How does a small protein grip the outside of a helix, where methyl groups and short hydrocarbon patches lie among charged and amide side chains? It must cover the nonpolar parts while leaving the polar groups a partner or access to water. That is the problem posed by this largely helical site on 2-C-methyl-D-erythritol 2,4-cyclodiphosphate synthase from Pseudomonadota.

Target: MRIGQGFDVHKFGGEGPVRIGGIDIPYEQGLLAHSDGDVLLHALTDAFLGAIGEGDIGQWFPDNDPQYKNADSAVLLTEVYARVQALGWQTANIDLTLICEAPKVNPHRAAIKTRVAELLQLPEGQVNIKASTTEKLGFTGRKEGIAALAVVLLVAA

Starting binder: SDRRIIAGAFYREFRRLGAPDLAEEYKRRMGAAKSKEEFRRVNREAAPAGREAYREYERRKNQ

A model of the two together, with the target as the first chain:
């Protein structure tokens, strides 16, 4: 078995919506990034890279490479996951955490779960999504951005 | 579409491993899938095939 974890943060800026887990969530601002700003899919991508011991998303998709400018985070995720599967791994489960005061994530948890499961071709029961605030503390509490955590467990296929 | 993105990612990965027959096989099978369930099944089967290709790739790289 192999475990991996990822952590990512993006600052609010520009026009909404916010893209999270492959879903557009209404909000007055978007997330600033070289890509589409999907902090959850970035954390998940890093978790898979950690699980196979192959670096991080910045090493695979450098910010200074024009071919990844405005990249779709779903494409980046599926590229990494094809490597995970080609190495002979399958996913046992995925546990996702979003940390933000806003937007409200709870109404969108089912759609995020479905979208992530579709991108990875997994049964929905293998994907879990949690949301938390930081009790108005720190950069998340000041609504400066969104943090995401991802944990994956791989088993031999 | 998701299927096209996923199939493309697998094709490139099998090519990188020096397994062009697997790359063509899974391109064909993923492209021919008629349902989400069939596509998922074909996708899951690619992992054990990839394990074998990866062992061969590692063998060549270490010679």
């Amino acid at each position: 078995m192999r475990i991996g974890q990822g952590f990512d943060v993006h600052k609010f800026g520009g026009e909404g919506p916010v893209r999270i887990g492959g879903i557009d969530i209404p909000y007055e601002q978007g997330l600033l990034a070289h890509s589409d700003g999907d902090v959850l899919l970035h954390a998940l991508t890093d978790a898979f890279l950690g699980a196979i011991g192959e670096g991080d998303i910045g090493q695979w998709f450098p910010d200074n490479d024009p071919q990844y400018k405005n990249a779709d985070s779903a494409v980046l995720l599926t590229e990494v996951y094809a490597r995970v599967q080609a190495l002979g791994w399958q996913t046992a489960n995925i546990d996702l955490t979003l940390i933000c005061e806003a937007p409200k994530v709870n109404p969108h948890r089912a759609a995020i779960k479905t979208r992530v499961a579709e991108l990875l071709q997994l049964p929905e029961g293998q994907v879990n999504i949690k949301a938390s605030t930081t009790e108005k503390l720190g950069f998340t509490g000041r609504k400066e951005g969104i943090a995401a955590l991802a944990v994956v467990l791989l088993v031999a296929a | 579409s998701d299927r096209r993105i996923i199939a493309g990612a697998f094709y490139r990965e099998f090519r990188r491993l020096g397994a062009p027959d697997l790359a063509e096989e899974y391109k064909r099978r993923m492209g021919a899938a008629k349902s989400k369930e069939e596509f998922r099944r074909v996708n899951r089967e690619a992992a054990p095939a990839g394990r074998e290709a990866y062992r061969e790739y590692e063998r060549r790289k270490n010679q």

All structures and binding effects described here come from computer modelling, and none is measured.

The binder meets the site with its first and third helices. Residues numbered up to 63 below are the binder's, and higher numbers are the target's. Each variant is built on and compared with the parent, the best design up to that point.

## Variant 1: positions 2 and 54

D2T replaces an aspartate that forms a salt bridge with the target's Arg115 but lies near the like-charged Glu118. Y54H replaces a tyrosine resting against Leu87. The pair is predicted to be beneficial, and this variant becomes the parent.

Thr2 hydrogen-bonds to Arg115 and touches Glu118 and Leu119, while His54 keeps the Leu87 contact. The binder's Lys36 loses its salt bridge to Glu118. Relief of charge repulsion at position 2 is a plausible benefit, though His54 may also contribute.

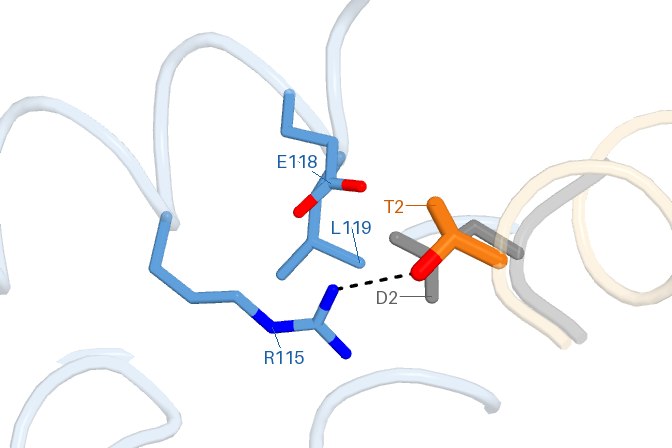
D2T beside the target's Arg115, Glu118 and Leu119, with the old side chain in gray, the new one in orange and target residues in blue. The close-ups each come from a single predicted structure, whose polar contacts are dashed; the text follows the consensus of the predictions, so the two can differ.

## Variant 2: positions 17 and 51

L17F enlarges a leucine that only grazes Ala86. R51L removes an arginine that contacts Gly88 and hydrogen-bonds to the backbones of Ala86 and Ala157. The result is a poorer predicted binder, so the parent stays.

Phe17 settles against Ala86. Leu51 retains Gly88 and the main-chain bond to Ala86 but loses Ala157. A purely nonpolar side chain may suit this spot near exposed backbone poorly, although the added ring could equally be responsible.

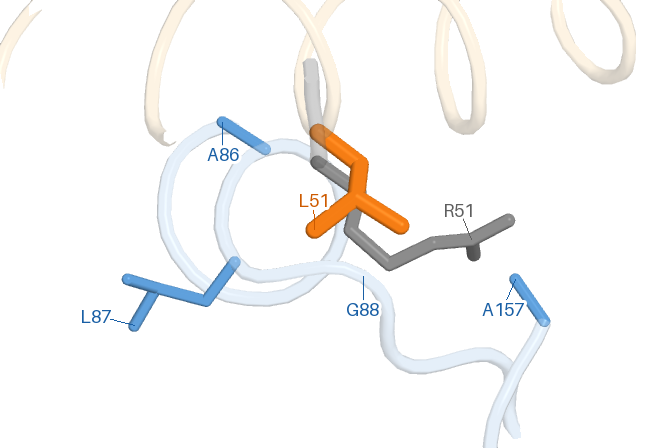
R51L with the target's Ala86, Leu87, Gly88 and Ala157.

## Variant 3: positions 10 and 16

F10W expands a ring lying against Ala82 and Gln85, and R16M replaces an arginine that touches Arg83 despite their shared charge. The modelled interaction gets weaker, and neither swap is kept.

Trp10 has the same partners as phenylalanine, while Met16 scarcely reaches Arg83. Elsewhere, Ile5 gains Ala74, but Asn43 loses Gln121 and Ala47 loses Gln85. Loosening of the third helix's hold may explain the decline, without showing which swap causes it.

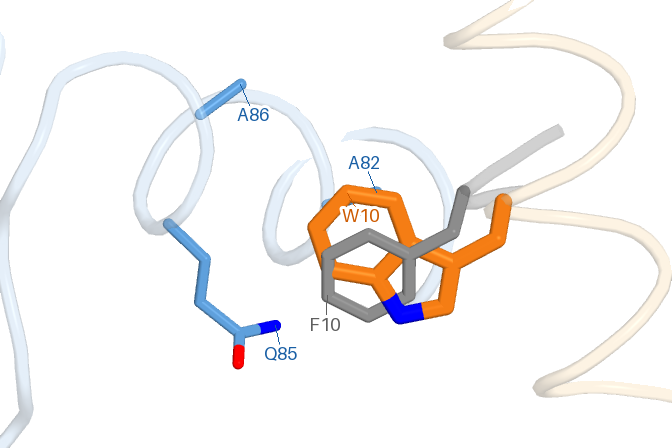
F10W with the target's Ala82, Gln85 and Ala86.

## Variant 4: positions 9 and 40

A9L enlarges an alanine set against Thr78 and Glu79, while R40K changes an arginine touching Gln121. Together they are predicted to be strongly deleterious and are discarded.

The model cannot place this binder reliably, so new contacts are unknown. Because R40K conserves charge, the likelier cause is leucine crowding a gap that holds only a methyl group in the parent.

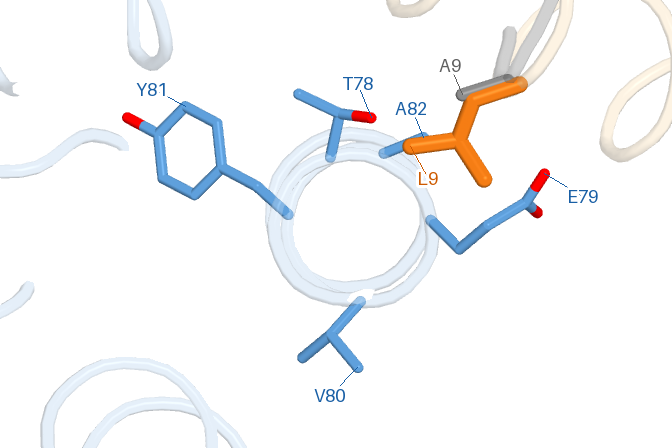
A9L laid onto the parent's pose, with the target's Thr78, Glu79, Val80, Tyr81 and Ala82.

## Variant 5: positions 16 and 51

R16E reverses the charge next to Arg83. R51M replaces the arginine that reaches Ala86, Gly88 and Ala157. This is a much poorer predicted binder, and the parent stands.

Although glutamate could in principle pair with Arg83, Glu16 finds no stable partner on the target. Met51 keeps only Gly88, with both backbone hydrogen bonds gone. The variant apparently gives up contacts at both positions and gains nothing in return.

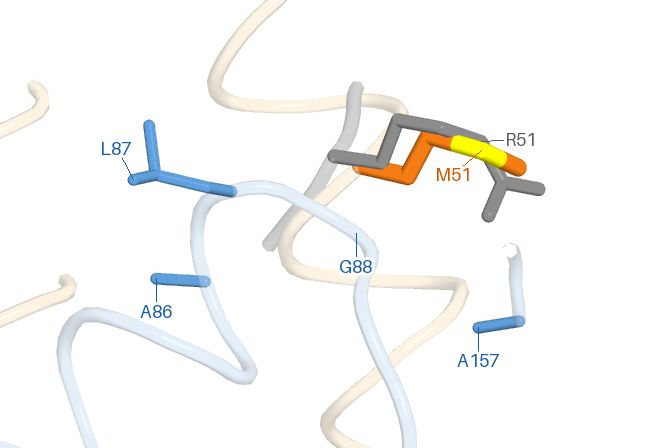
R51M with the target's Ala86, Leu87, Gly88 and Ala157.

## Variant 6: positions 6 and 50

I6K puts a charge in place of an isoleucine touching Gln121, and G50V adds a side chain where glycine just brushes Ala86. The modelled interaction weakens sharply, and both swaps are dropped.

No dependable binding arrangement emerges. Lysine may fit badly where a branched hydrocarbon sat, or valine may need room that glycine never occupied.

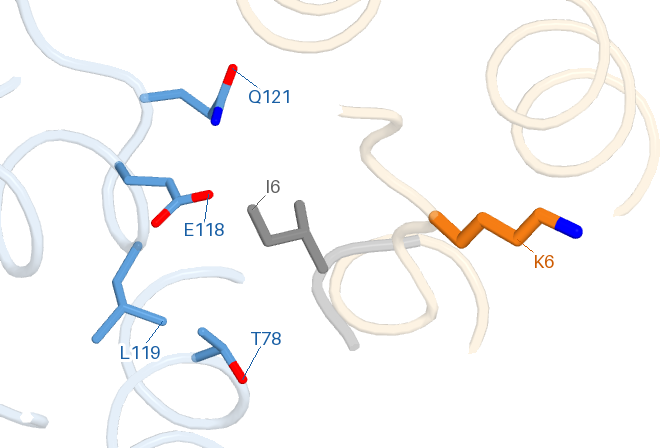
I6K laid onto the parent's pose, with the target's Thr78, Glu118, Leu119 and Gln121.

## Variant 7: positions 9 and 39

A9R introduces a long cation at the alanine facing Thr78 and Glu79. F39L removes a ring that leans on Gln121. The prediction is strongly deleterious, leaving the parent in place.

The binder's position becomes uncertain. Any attraction between arginine and Glu79 may be outweighed by crowding, as suspected for leucine at position 9, though loss of the Phe39 ring could also matter.

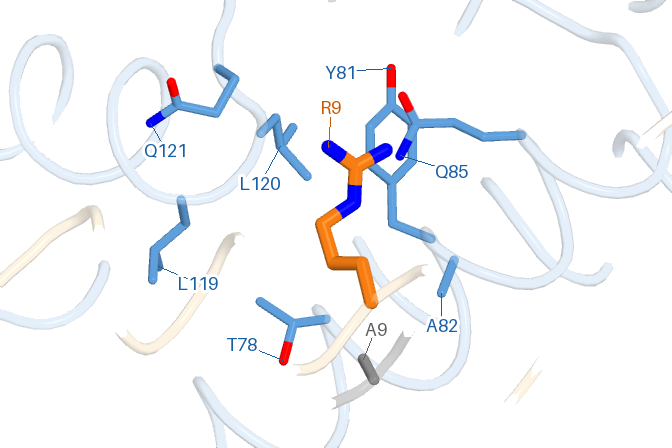
A9R laid onto the parent's pose, with the target's Thr78, Tyr81, Ala82, Gln85, Leu119, Leu120 and Gln121.

## Variant 8: positions 5 and 6

I5L shifts the branch point of an isoleucine covering Val75 and Thr78, and I6H puts an imidazole in place of the isoleucine beside Gln121. Predicted binding falls steeply, and the variant is set aside.

There is no trustworthy complex to inspect. Leucine preserves size and nonpolar character, so suspicion falls more on the flat, polar histidine.

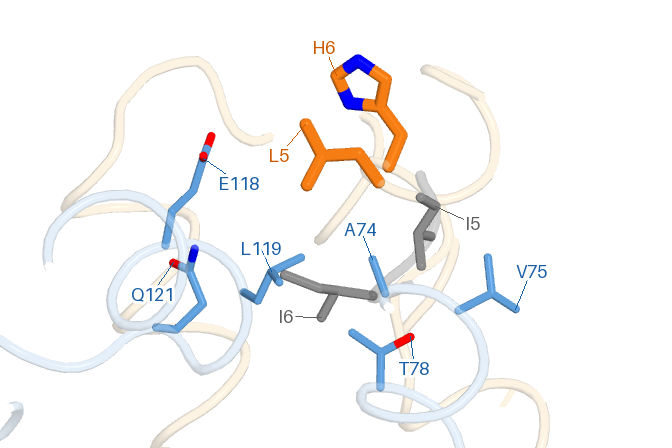
I5L and I6H laid onto the parent's pose, with the target's Ala74, Val75, Thr78, Glu118, Leu119 and Gln121.

## Variant 9: positions 5 and 6

I5F and I6F turn the same isoleucines, which meet Val75, Thr78 and Gln121, into aromatic residues. Their modelled interaction is far weaker than the parent's, and neither is adopted.

Again the binder finds no convincing placement. Both side chains remain hydrophobic, which suggests that size and shape matter here: neighboring rigid rings may hold the helix off the surface.

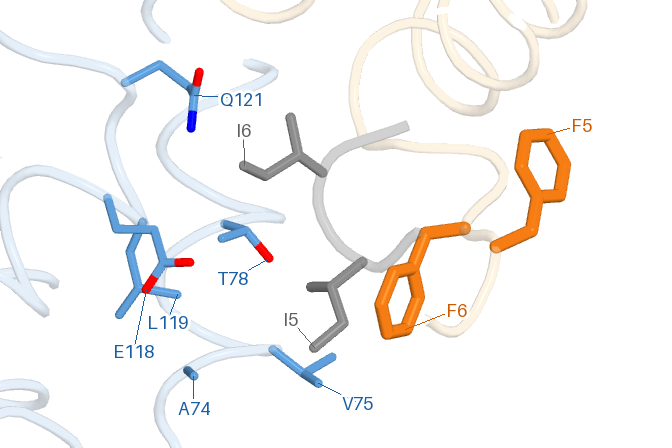
I5F and I6F laid onto the parent's pose, with the target's Ala74, Val75, Thr78, Glu118, Leu119 and Gln121.

## Variant 10: positions 10 and 39

F10A strips away the ring against Ala82 and Gln85, while F39L trims the one against Gln121. This much poorer predicted binder does not replace the parent.

Its docking is unresolved. Removing both rings probably reduces the surface covered and may also disturb how the binder's helices support each other.

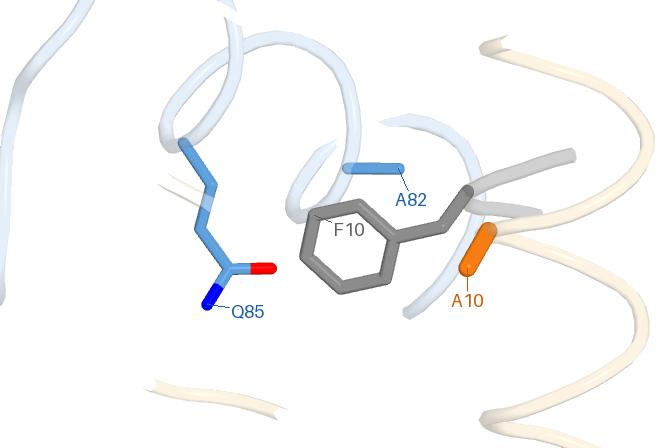
F10A with the target's Ala82 and Gln85.

## Variant 11: positions 5 and 17

I5M replaces the isoleucine on Val75 and Thr78, and L17M replaces the leucine at the edge of Ala86. The combination is predicted to be neutral, so the parent is retained.

Met5 keeps both partners and adds Ala74, while Met17 makes fuller contact with Ala86. Flexible methionine seems to be accommodated, but the extra contact brings no clear predicted gain, perhaps because ordering these chains has a cost.

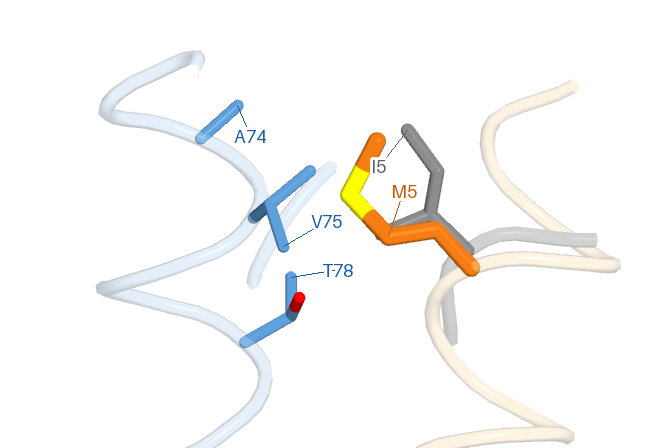
I5M with the target's Ala74, Val75 and Thr78.

## Variant 12: positions 43 and 51

N43Y enlarges an asparagine that touches Gln121. R51Q shortens and neutralizes the arginine contacting Ala86, Gly88 and Ala157. The modelled interaction gets much stronger, and both swaps pass into the new parent.

Tyr43 lies against Gln85 and Gln121 and hydrogen-bonds to Gln85 and the backbone of Leu120. Gln51 rests on Ala86 and Gly88 without the former backbone bonds, so those are evidently dispensable in this setting. On the first helix, Ile5 gains Ala74, Ile6 gains Leu119 and Arg12 moves against Glu79, while Phe10 eases away from Gln85.

Tyrosine offers a broad ring and a polar tip, which plausibly suits an amide-rich patch. Its contribution cannot be separated from that of Gln51.

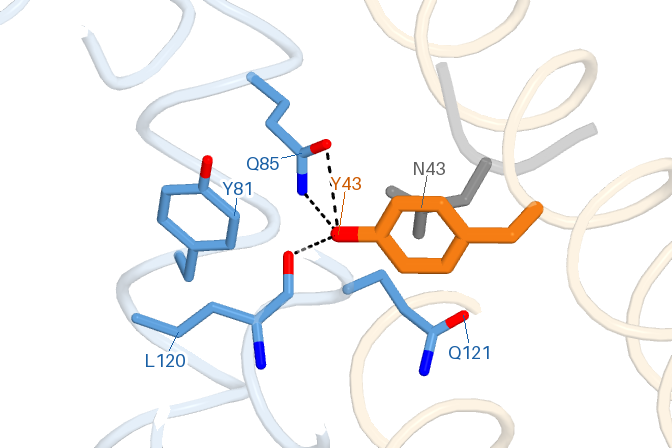
N43Y with the target's Tyr81, Gln85, Leu120 and Gln121.

## Variant 13: positions 40 and 47

R40I replaces an arginine now only skimming Gln121, and A47V enlarges an alanine against Gln85. Predicted binding is essentially unchanged, and the parent stays.

Ile40 remains marginal, Val47 touches Gln85, and Gln51 gains a hydrogen bond to the Gln85 backbone. However, Phe39 loses Gln121, and Tyr43 loses its close fit against Gln85 and its bond to Leu120. These gains and losses may cancel.

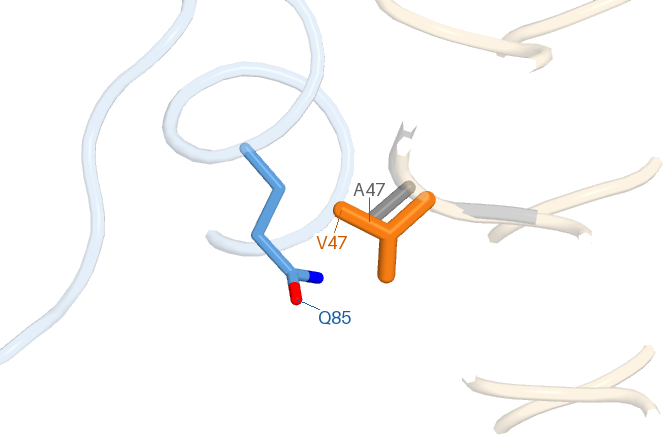
A47V with the target's Gln85.

## Variant 14: positions 9 and 16

A9K lengthens the alanine against Thr78, and R16M removes the arginine alongside Arg83. The swaps are predicted to be highly deleterious and go no further.

The model settles on no reliable complex. Lysine joins leucine and arginine as a larger residue at position 9 accompanying a steep decline, which points to limited room, although R16M may add to the damage.

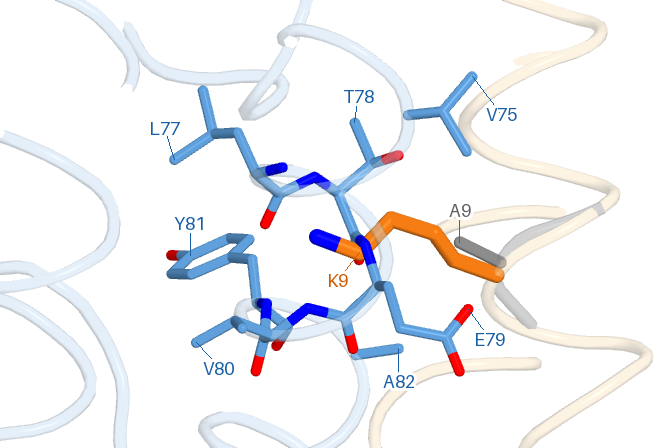
A9K laid onto the parent's pose, with the target's Val75, Leu77, Thr78, Glu79, Val80, Tyr81 and Ala82.

## Variant 15: positions 12 and 43

R12Q neutralizes the arginine salt-bridged to Glu79. Y43P replaces the tyrosine engaging Gln85, Leu120 and Gln121. The variant is a far poorer predicted binder and is rejected.

Its orientation on the target is unclear. Proline lacks both tyrosine's hydroxyl and the backbone NH that a helix relies on, so it may distort the third helix just as the first loses a charge pair.

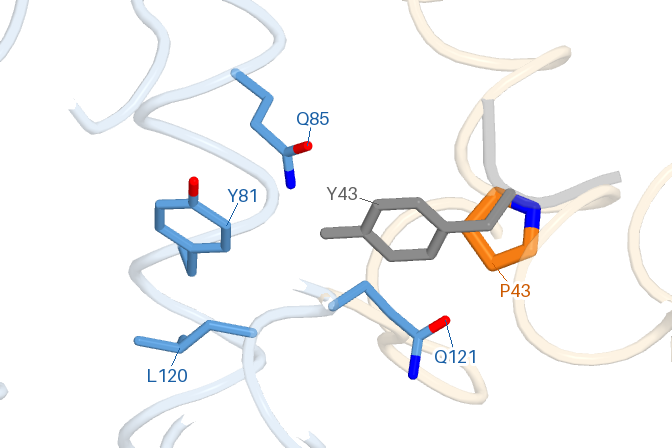
Y43P laid onto the parent's pose, with the target's Tyr81, Gln85, Leu120 and Gln121.

## Variant 16: positions 13 and 39

E13D shortens a glutamate that touches Ala82 and Ala86 and forms a salt bridge with Arg83. F39K replaces the ring on Gln121 with a cation. The modelled interaction becomes much weaker, so the parent remains.

No contacts can be assigned with confidence. Aspartate may fall short of Arg83 and is less favorable in helices, while lysine cannot reproduce phenylalanine's flat face.

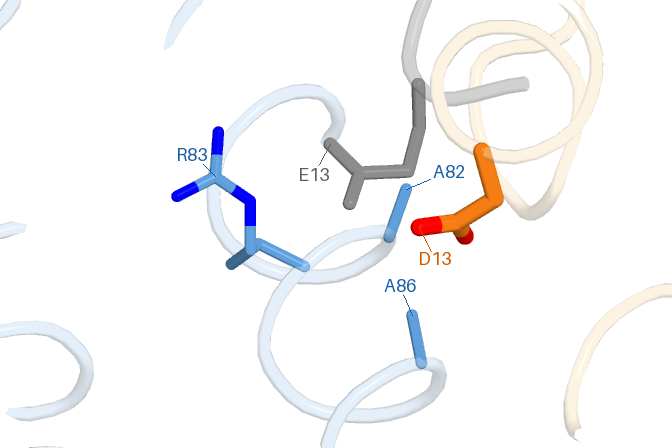
E13D laid onto the parent's pose, with the target's Ala82, Arg83 and Ala86.

## Variant 17: positions 10 and 47

F10W enlarges a ring that now makes only light contact with Ala82 and Gln85, and A47V adds bulk to the alanine against Gln85. The pair is predicted to be beneficial and is carried forward.

Trp10 spans Ala82, Gln85 and Ala86, and Val47 touches Gln85. Gln51 bonds to the Gln85 backbone, while Arg12 sits less closely against Glu79 and Tyr43 loses its snug Gln85 contact and its Leu120 bond.

Tryptophan may take up slack that arose with Tyr43 and Gln51. Since F10W appeared in a poorer predicted binder and A47V in a neutral one, their value probably depends on the accompanying residues.

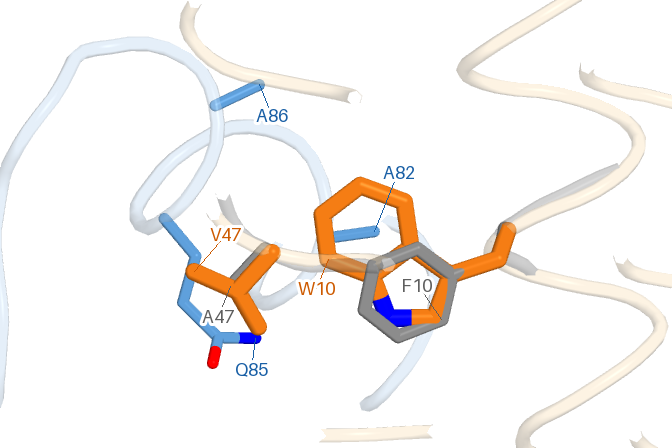
F10W and A47V with the target's Ala82, Gln85 and Ala86.

## Variant 18: positions 6 and 13

I6L reshapes the isoleucine against Leu119 and Gln121. E13R reverses the charge of the glutamate that touches Ala82 and pairs with Arg83. Predicted binding drops sharply, and the parent is kept.

The model offers no credible bound arrangement. Turning the Arg83 salt bridge into a repulsion is a likely cause, though leucine's altered branching may also hurt.

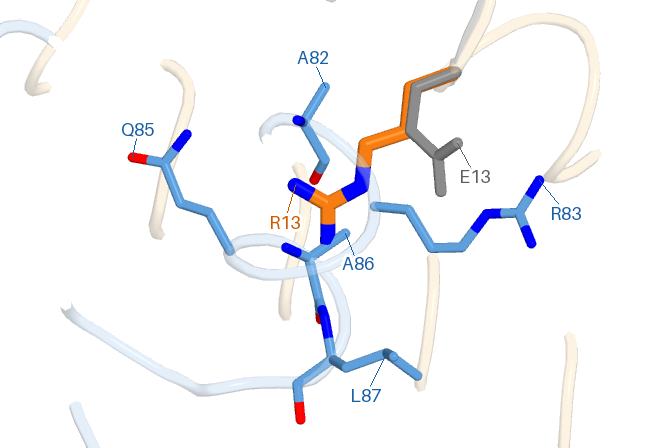
E13R laid onto the parent's pose, with the target's Ala82, Arg83, Gln85, Ala86 and Leu87.

## What the target asks of a binder

The best design overall is variant 17, carrying D2T, F10W, N43Y, A47V, R51Q and Y54H. It is a far better predicted binder than the starting design, and its interface is modelled with confidence.

Final binder: STRRIIAGAWYREFRRLGAPDLAEEYKRRMGAAKSKEEFRRVYREAVPAGQEAHREYERRKNQ

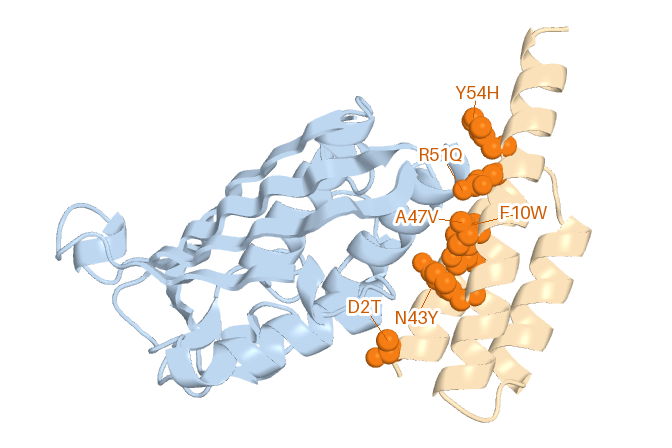
The final complex, with the target in pale blue, the binder in pale orange and side chains that differ from the start as orange spheres.

On the binder's first helix, the predictions favor a closely fitted nonpolar strip: isoleucine or methionine at 5 over the target's Val75 and Thr78, isoleucine at 6 against Leu119 and Gln121, tiny Ala9 against Thr78, and a large aromatic at 10 over Ala82. Around it, Arg12 pairs with Glu79, Glu13 pairs with Arg83, and neutral Thr2 bonds to Arg115. Arg16 is worth retaining despite its like-charged neighbor.

On the third helix, they favor Phe39 against Gln121, a hydrogen-bonding aromatic at 43 between Gln85 and Gln121, compact valine at 47, and polar Gln51 and His54 near Ala86 to Gly88. Lys36 and Arg40 add polar links to Glu118 and Gln121 in the final model.

The predictions argue against enlarging position 9, replacing Ile6 or Phe39, shortening or reversing Glu13, and placing proline at 43. Because every swap comes paired with another, these preferences are inferences, firmest at positions 6, 9 and 39, where different replacements repeatedly accompany large predicted losses.